# Substitutions in a minibinder against a BrnT family toxin

A tryptophan sits on a helix beside the strands of our target, a BrnT family toxin from Polymorphobacter. Its designed partner is an 86-residue minibinder. Every structure and binding effect here is computed, not measured.

Target: MTNAAKHGIDFEEAQAIWSDQNRVETGGAFHGDEQRSRVIGQIAGKCWTAIITRRGERIRLISVRRARDDEARFYLG

Starting binder: MSEELKEGEPVEKVETKVGNVKITINATLFKVKDKDGKERYVPGVLIIINAENKDEDDREFYEELAAAYFLENKDKIKAAFAPYIQ

The two are predicted to dock like this:
């Protein structure tokens, strides 16, 4: 099942999160060498959560879904 | 996703420790490359939760602490970005 089929947004559309100057990334050292982070941002007035991993200077998008209410608290704007 | 993010030095950093949990909020400028290959810097906030006890059952508690600390410092973080956004 694609991300769009599961969550109503595809990864191309989700790139708009990184244009949002109010986006916030939350993460921590909970697991081994590779960490997953959440990026909370808005597209067209709706908050989304992108799950990412970081590899060097690159970000890999794992999934993107509507932000939960507790995640939306981290939104800067 | 083809965008590259590179964390620079924070323009503002606030940090606290509550028991065994350290919460760091970095306000920084991320370098991004658009689809034409042109680089620009955009604001971005990174919230780091470092817990000495990495028990997954405590994750919700650590995130609530981080949310409270973020809310307490939100205005300071936004003000720190003002010289860098127009």
């Amino acid at each position: 099942m694609t991300n769009a089929a599961k969550h109503g947004i595809d990864f191309e559309e989700a790139q708009a999160i990184w244009s949002d100057q109010n986006r916030v990334e939350t993460g921590g050292a909970f697991h081994g060498d590779e960490q997953r982070s959440r990026v909370i941002g808005q597209i067209a007035g709706k908050c989304w959560t992108a799950i990412i991993t970081r590899r060097g200077e690159r970000i890999r998008l794992i999934s993107v879904r509507r932000a939960r209410d507790d995640e939306a608290r981290f939104y800067l704007g | 996703m083809s965008e590259e993010l590179k964390e620079g030095e924070p323009v503002e950093k606030v940090e606290t420790k509550v028991g065994n949990v350290k919460i760091t909020i970095n306000a920084t400028l991320f370098k991004v490359k658009d689809k034409d290959g042109k680089e620009r810097y955009v604001p971005g906030v990174l919230i780091i939760i470092n817990a000495e006890n990495k028990d997954e059952d405590d994750r919700e508690f650590y995130e609530e602490l981080a949310a409270a600390y973020f809310l307490e410092n939100k205005d300071k973080i936004k003000a720190a970005f003002a010289p860098y956004i127009q």

The tryptophan is target W18, and binder L5 rests against it. The binder's fourth strand pairs with the target backbone at E25 and G27, while its helix covers target F30, F74 and L76. Each design is compared with the parent sequence, the best one so far.

1. M1->L with V42->N is predicted to reduce affinity sharply. In the parent, loop residue M1 grazes target Q15, and fourth-strand V42 grazes target W18 and R23. The variant cannot be placed reliably, and such light contacts do not explain why.

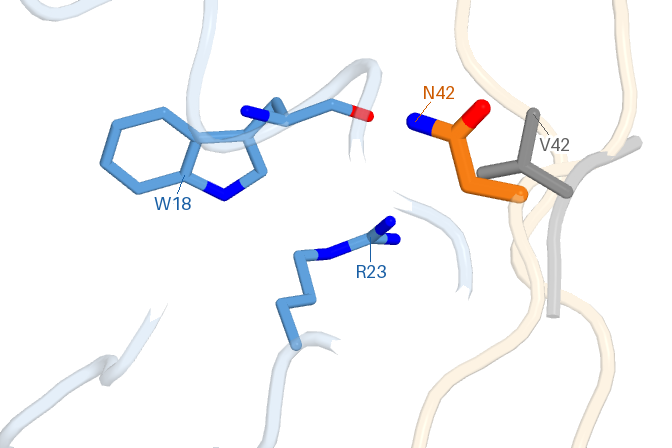
V42->N overlaid on the parent pose near target W18 and R23, with the old side chain gray, the new one orange and target residues blue. Dashes in these pictures mark polar contacts in a single prediction; the text counts only contacts that most of the models share.

2. The R40->P, A66->K variant, modelled with the target, seems a far weaker binder. R40 only brushes target S19, while helix residue A66 lies against target F74. No dependable pose emerges. Proline may disturb the fourth strand, or lysine may not fit alanine's space.

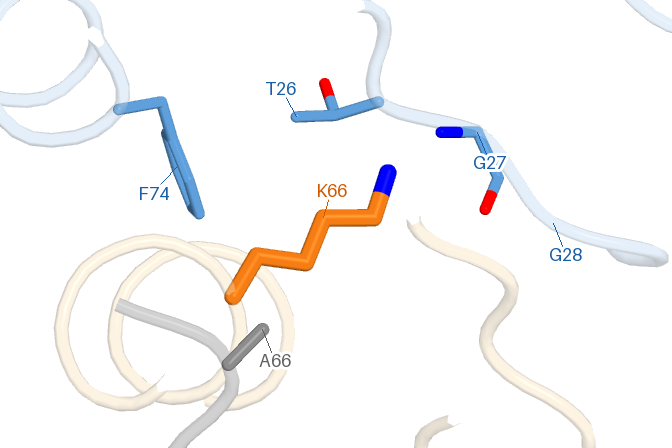
A66->K overlaid on the parent pose near target T26, G27, G28 and F74.

3. The binder is altered by R40->S and V45->S, and its predicted grip loosens greatly. Fourth-strand V45 ordinarily packs against target V24 and shares backbone hydrogen bonding with target E25. The variant's placement is uncertain. Serine plausibly sacrifices both packing and strand preference, though position 40 may contribute.

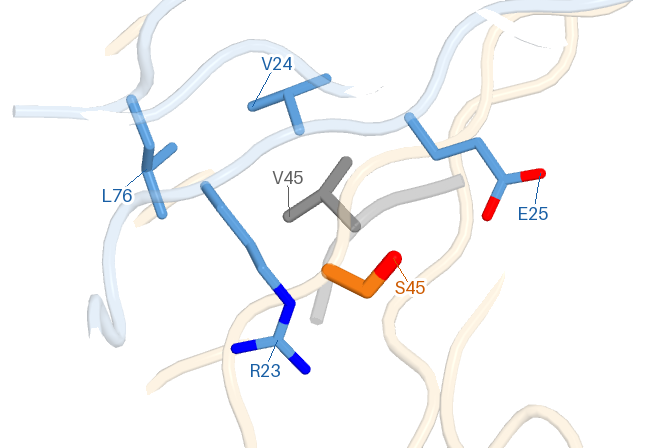
V45->S overlaid on the parent pose near target R23, V24, E25 and L76.

4. F70->Q is computed to be an affinity-reducing change. From the binder helix, F70 nestles against target F74, Y75 and L76. Glutamine yields no trustworthy pose, suggesting that a flexible amide is a poor match for this hydrophobic patch.

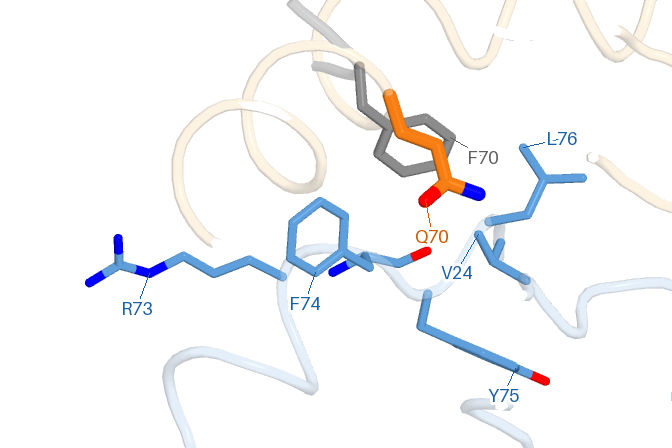
F70->Q overlaid on the parent pose near target V24, F74, Y75 and L76.

5. With E4->H and I48->Y, the modelled binder appears much weaker. First-strand E4 sits near the similarly charged target E57, and I48 skims target G27. Removing the repulsion ought to help, so the bulky tyrosine in the pairing strand is suspect, but there is no reliable complex to inspect and neither substitution is isolated.

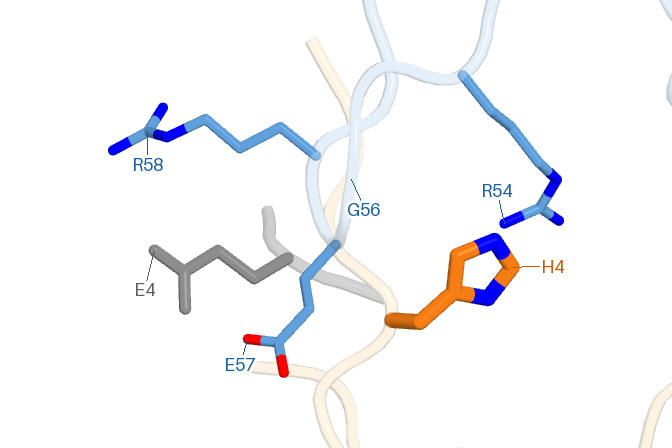
E4->H overlaid on the parent pose near target R54, E57 and R58.

6. Substituting S2->D and E3->I tightens the predicted grip. The old residues hardly reach target Q15 and W18. Now D2 forms a salt bridge with target R58, while I3 packs against target Q15 and W18 and pairs its backbone with target I59. Binder M1 also settles onto target F11 and Q15 and pairs with the backbone of target L61. Complementary charge and a hydrophobic, strand-favoring residue seem together to fasten the N-terminus. This becomes the parent sequence.

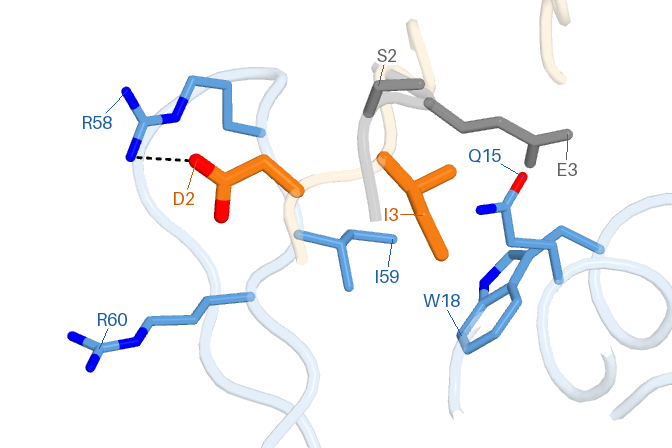
S2->D and E3->I with target Q15, W18, R58, I59 and R60.

7. L5->F with A51->I lowers the computed affinity. F5 keeps leucine's packing against target W18 and I59 but loses its backbone bond to target E57. Fourth-strand position 51 still touches target F30 but no longer pairs with target A29, and binder I49 loses its pairing with target G27 and A29. The larger side chains may pry the strands apart, outweighing some added packing elsewhere.

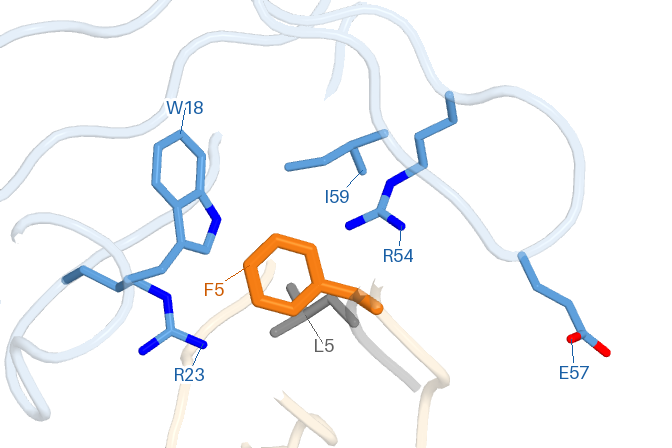
L5->F with target W18, R23, E57 and I59.

8. The L5->G variant is modelled as a stronger binder. Glycine gives up leucine's contacts with target W18 and I59 and scarcely meets target E57, and some backbone pairing with target A29 goes too. However, binder F30 now reaches target W18, and binder E7 forms a salt bridge with target R54, albeit near the acidic target E25. Removing the side chain probably lets these neighbors approach. The substitution is carried forward.

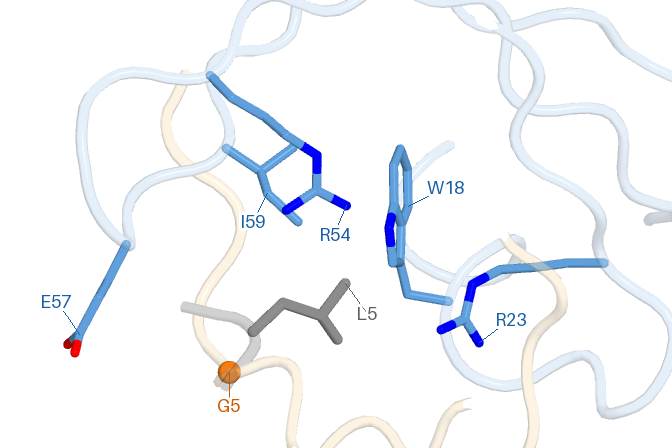
L5->G with target W18, R54, E57 and I59.

9. The binder takes R40->Q and K74->N, and its expected grip is much looser. Parent R40 has little contact with target S19, but helix residue K74 lies along target L76 and hydrogen-bonds to the backbone of target Y75 and G77. Asparagine may be too short for that, although the variant gives no convincing pose to check.

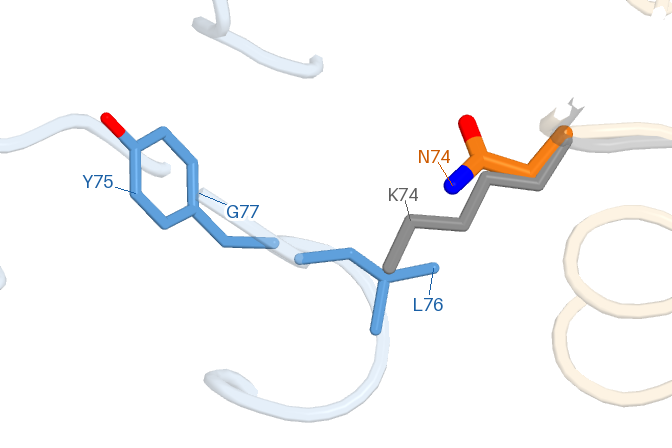
K74->N with target Y75, L76 and G77.

10. L46->E with A67->I is predicted to reduce affinity. In the parent, L46 contacts target E25, and A67 fits against target R73 and F74. The variant docks differently, with E46 forming salt bridges to target R58 and R60, and I67 on target W18. Charge repulsion at 46 or crowding at 67 could disfavor the original arrangement.

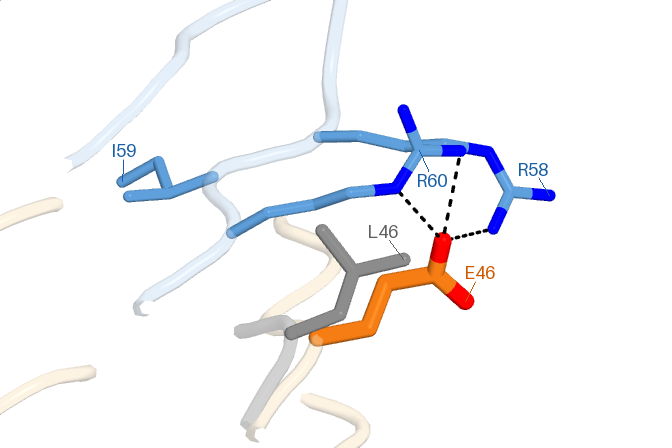
L46->E with target R58, I59 and R60, the parent binder overlaid on the new pose.

11. Modelled with I3->E and I48->E, the binder seems far weaker. Parent I3 packs against target W18 and I59, whereas I48 only skirts target G27. No settled pose remains. Returning glutamate to position 3 probably undoes that hydrophobic packing, but a charge in the fourth strand may also cost something.

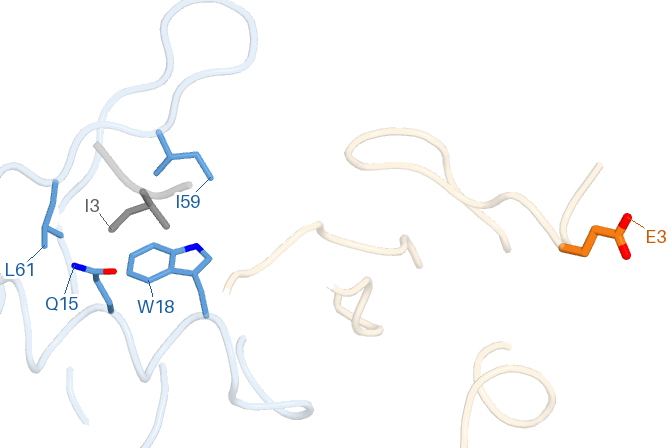
I3->E overlaid on the parent pose near target Q15, W18, I59 and L61.

12. The binder is altered by V32->L and L46->K, and its computed grip tightens. Third-strand V32 has no consistent target contact, but the longer leucine reaches target W18. K46 keeps the packing against target E25, whose charge may suit it, although no salt bridge appears and the positive target R54 is close. Either substitution could be responsible, and both join the parent sequence.

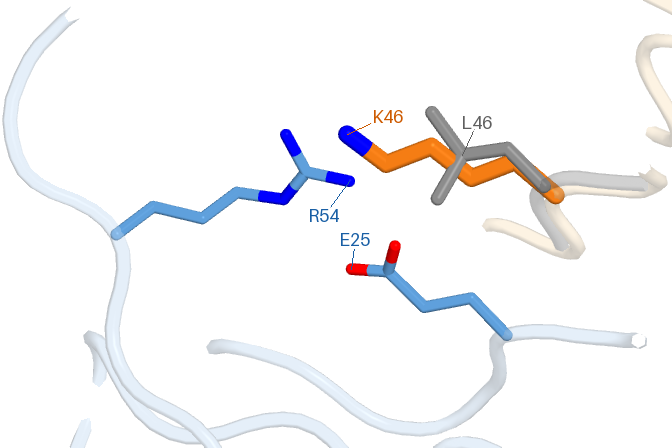
L46->K with target E25 and R54.

13. D58->N is predicted to be roughly affinity-neutral. Helix residue D58 just grazes target F30, and asparagine makes no lasting contact, so this peripheral charge seems to matter little. Binder M1 also loses touch with target E12. The parent sequence stays.

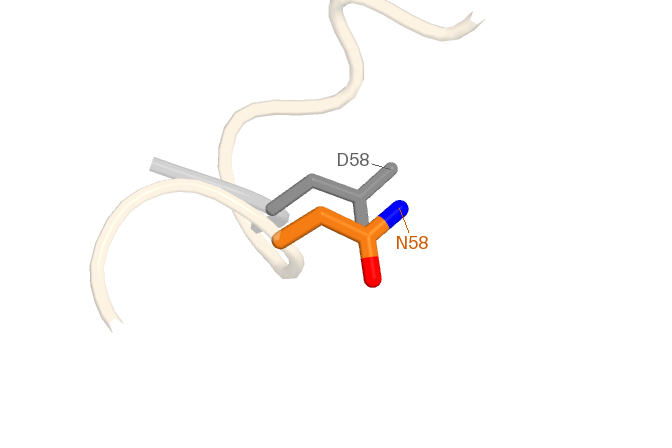
D58->N, with no target residue near enough to draw.

14. The modelled F70->Y variant seems about the same as a binder. Tyrosine keeps target F74 but loses phenylalanine's packing against target V24, Y75 and L76. Other contacts shift both ways, with binder K78 gaining a hydrogen bond to target N22 and binder V45 leaving target L76. Set beside the glutamine result, this suggests that the aromatic ring is what counts. The parent keeps F70.

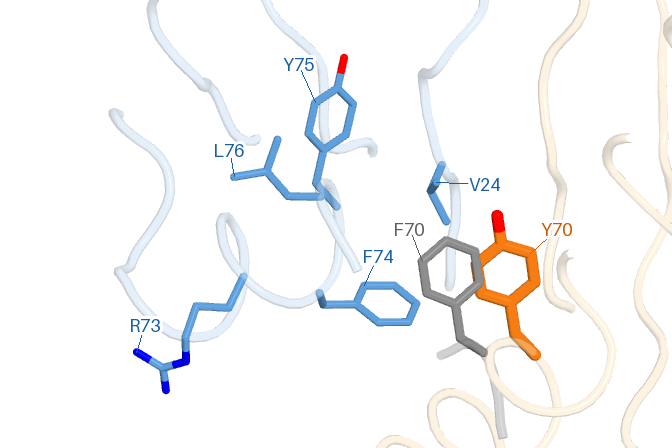
F70->Y with target V24, F74, Y75 and L76.

15. Substituting G44->H loosens the predicted grip. Fourth-strand G44 lightly touches target Q21 and R23. Histidine hydrogen-bonds to target E25, which also gains a salt bridge from binder K46. But binder I3, E7 and F30 lose their respective contacts with target Q15, R54 and W18, so the added bulk may displace more than it contributes.

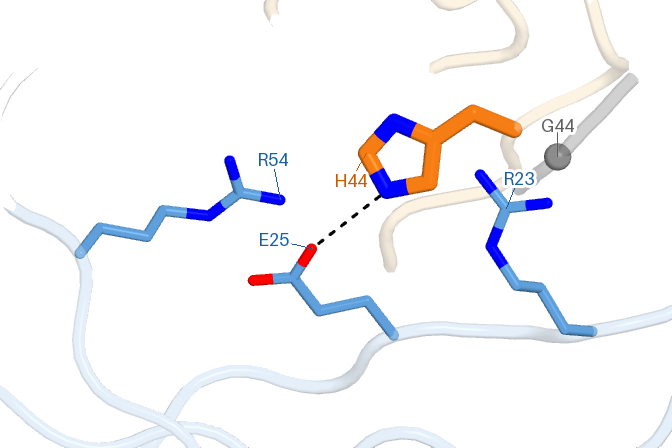
G44->H with target R23, E25 and R54.

16. E7->R with K54->I is computed to reduce affinity greatly. Parent E7 forms a salt bridge with target R54 despite the nearby target E25, while loop residue K54 merely brushes target A29 and H31. The variant has no reliable placement. Facing one arginine with another is a plausible cause, though the loop substitution cannot be excluded.

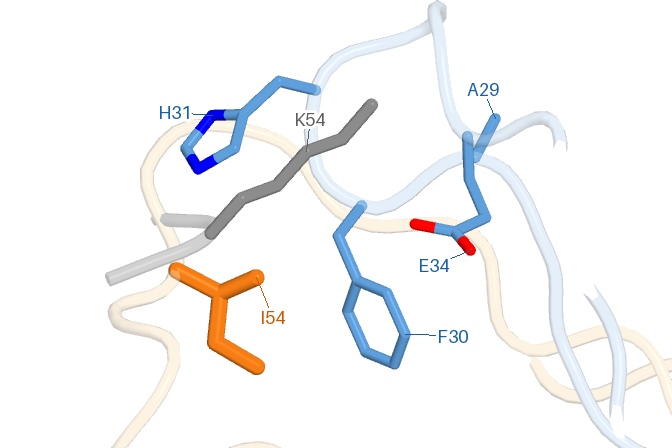
K54->I with target A29, F30, H31 and E34.

The best sequence overall is design 12, carrying S2->D, E3->I, L5->G, V32->L and L46->K. Its interface is modelled with confidence, and it is predicted to bind far better than the start.

Final binder: MDIEGKEGEPVEKVETKVGNVKITINATLFKLKDKDGKERYVPGVKIIINAENKDEDDREFYEELAAAYFLENKDKIKAAFAPYIQ

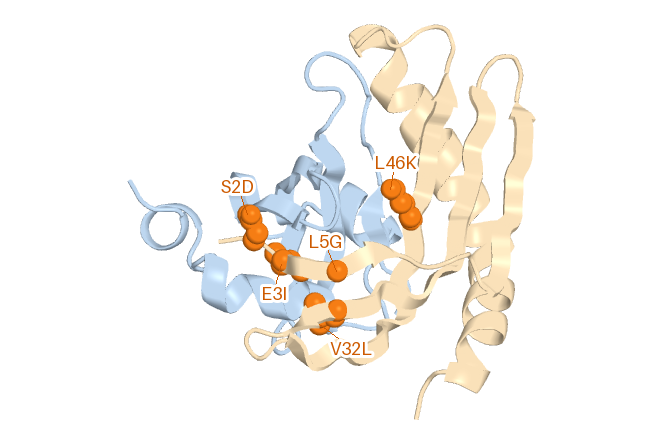
The final complex, with the target pale blue, the binder pale orange and side chains that differ from the start as orange spheres.

The predictions favor a binder that surrounds target W18 with hydrophobic side chains, here I3, F30 and L32, with glycine at 5 apparently leaving them room. Acidic binder residues at 2 and 7 meet target R58, R60 and R54. Along the fourth strand, the favored design keeps G44 small and uses β-branched V45 and I47 to pair with the target backbone around E25. Its helix meets target F74 and L76 with alanines at 66 and 67, an aromatic ring at 70 and a long lysine at 74, while binder I49 and Y62 cover target F30.

The clearest things to avoid in the binder are glutamine at 70 and histidine at 44. Paired substitutions argue more tentatively against bulk at 5, 66 or 67, polar residues at 3 or 45, an acid at 46, a positive charge at 7, and replacing R40 or I48. A new hydrogen bond or salt bridge does not ensure better predicted binding when existing contacts are lost along the way.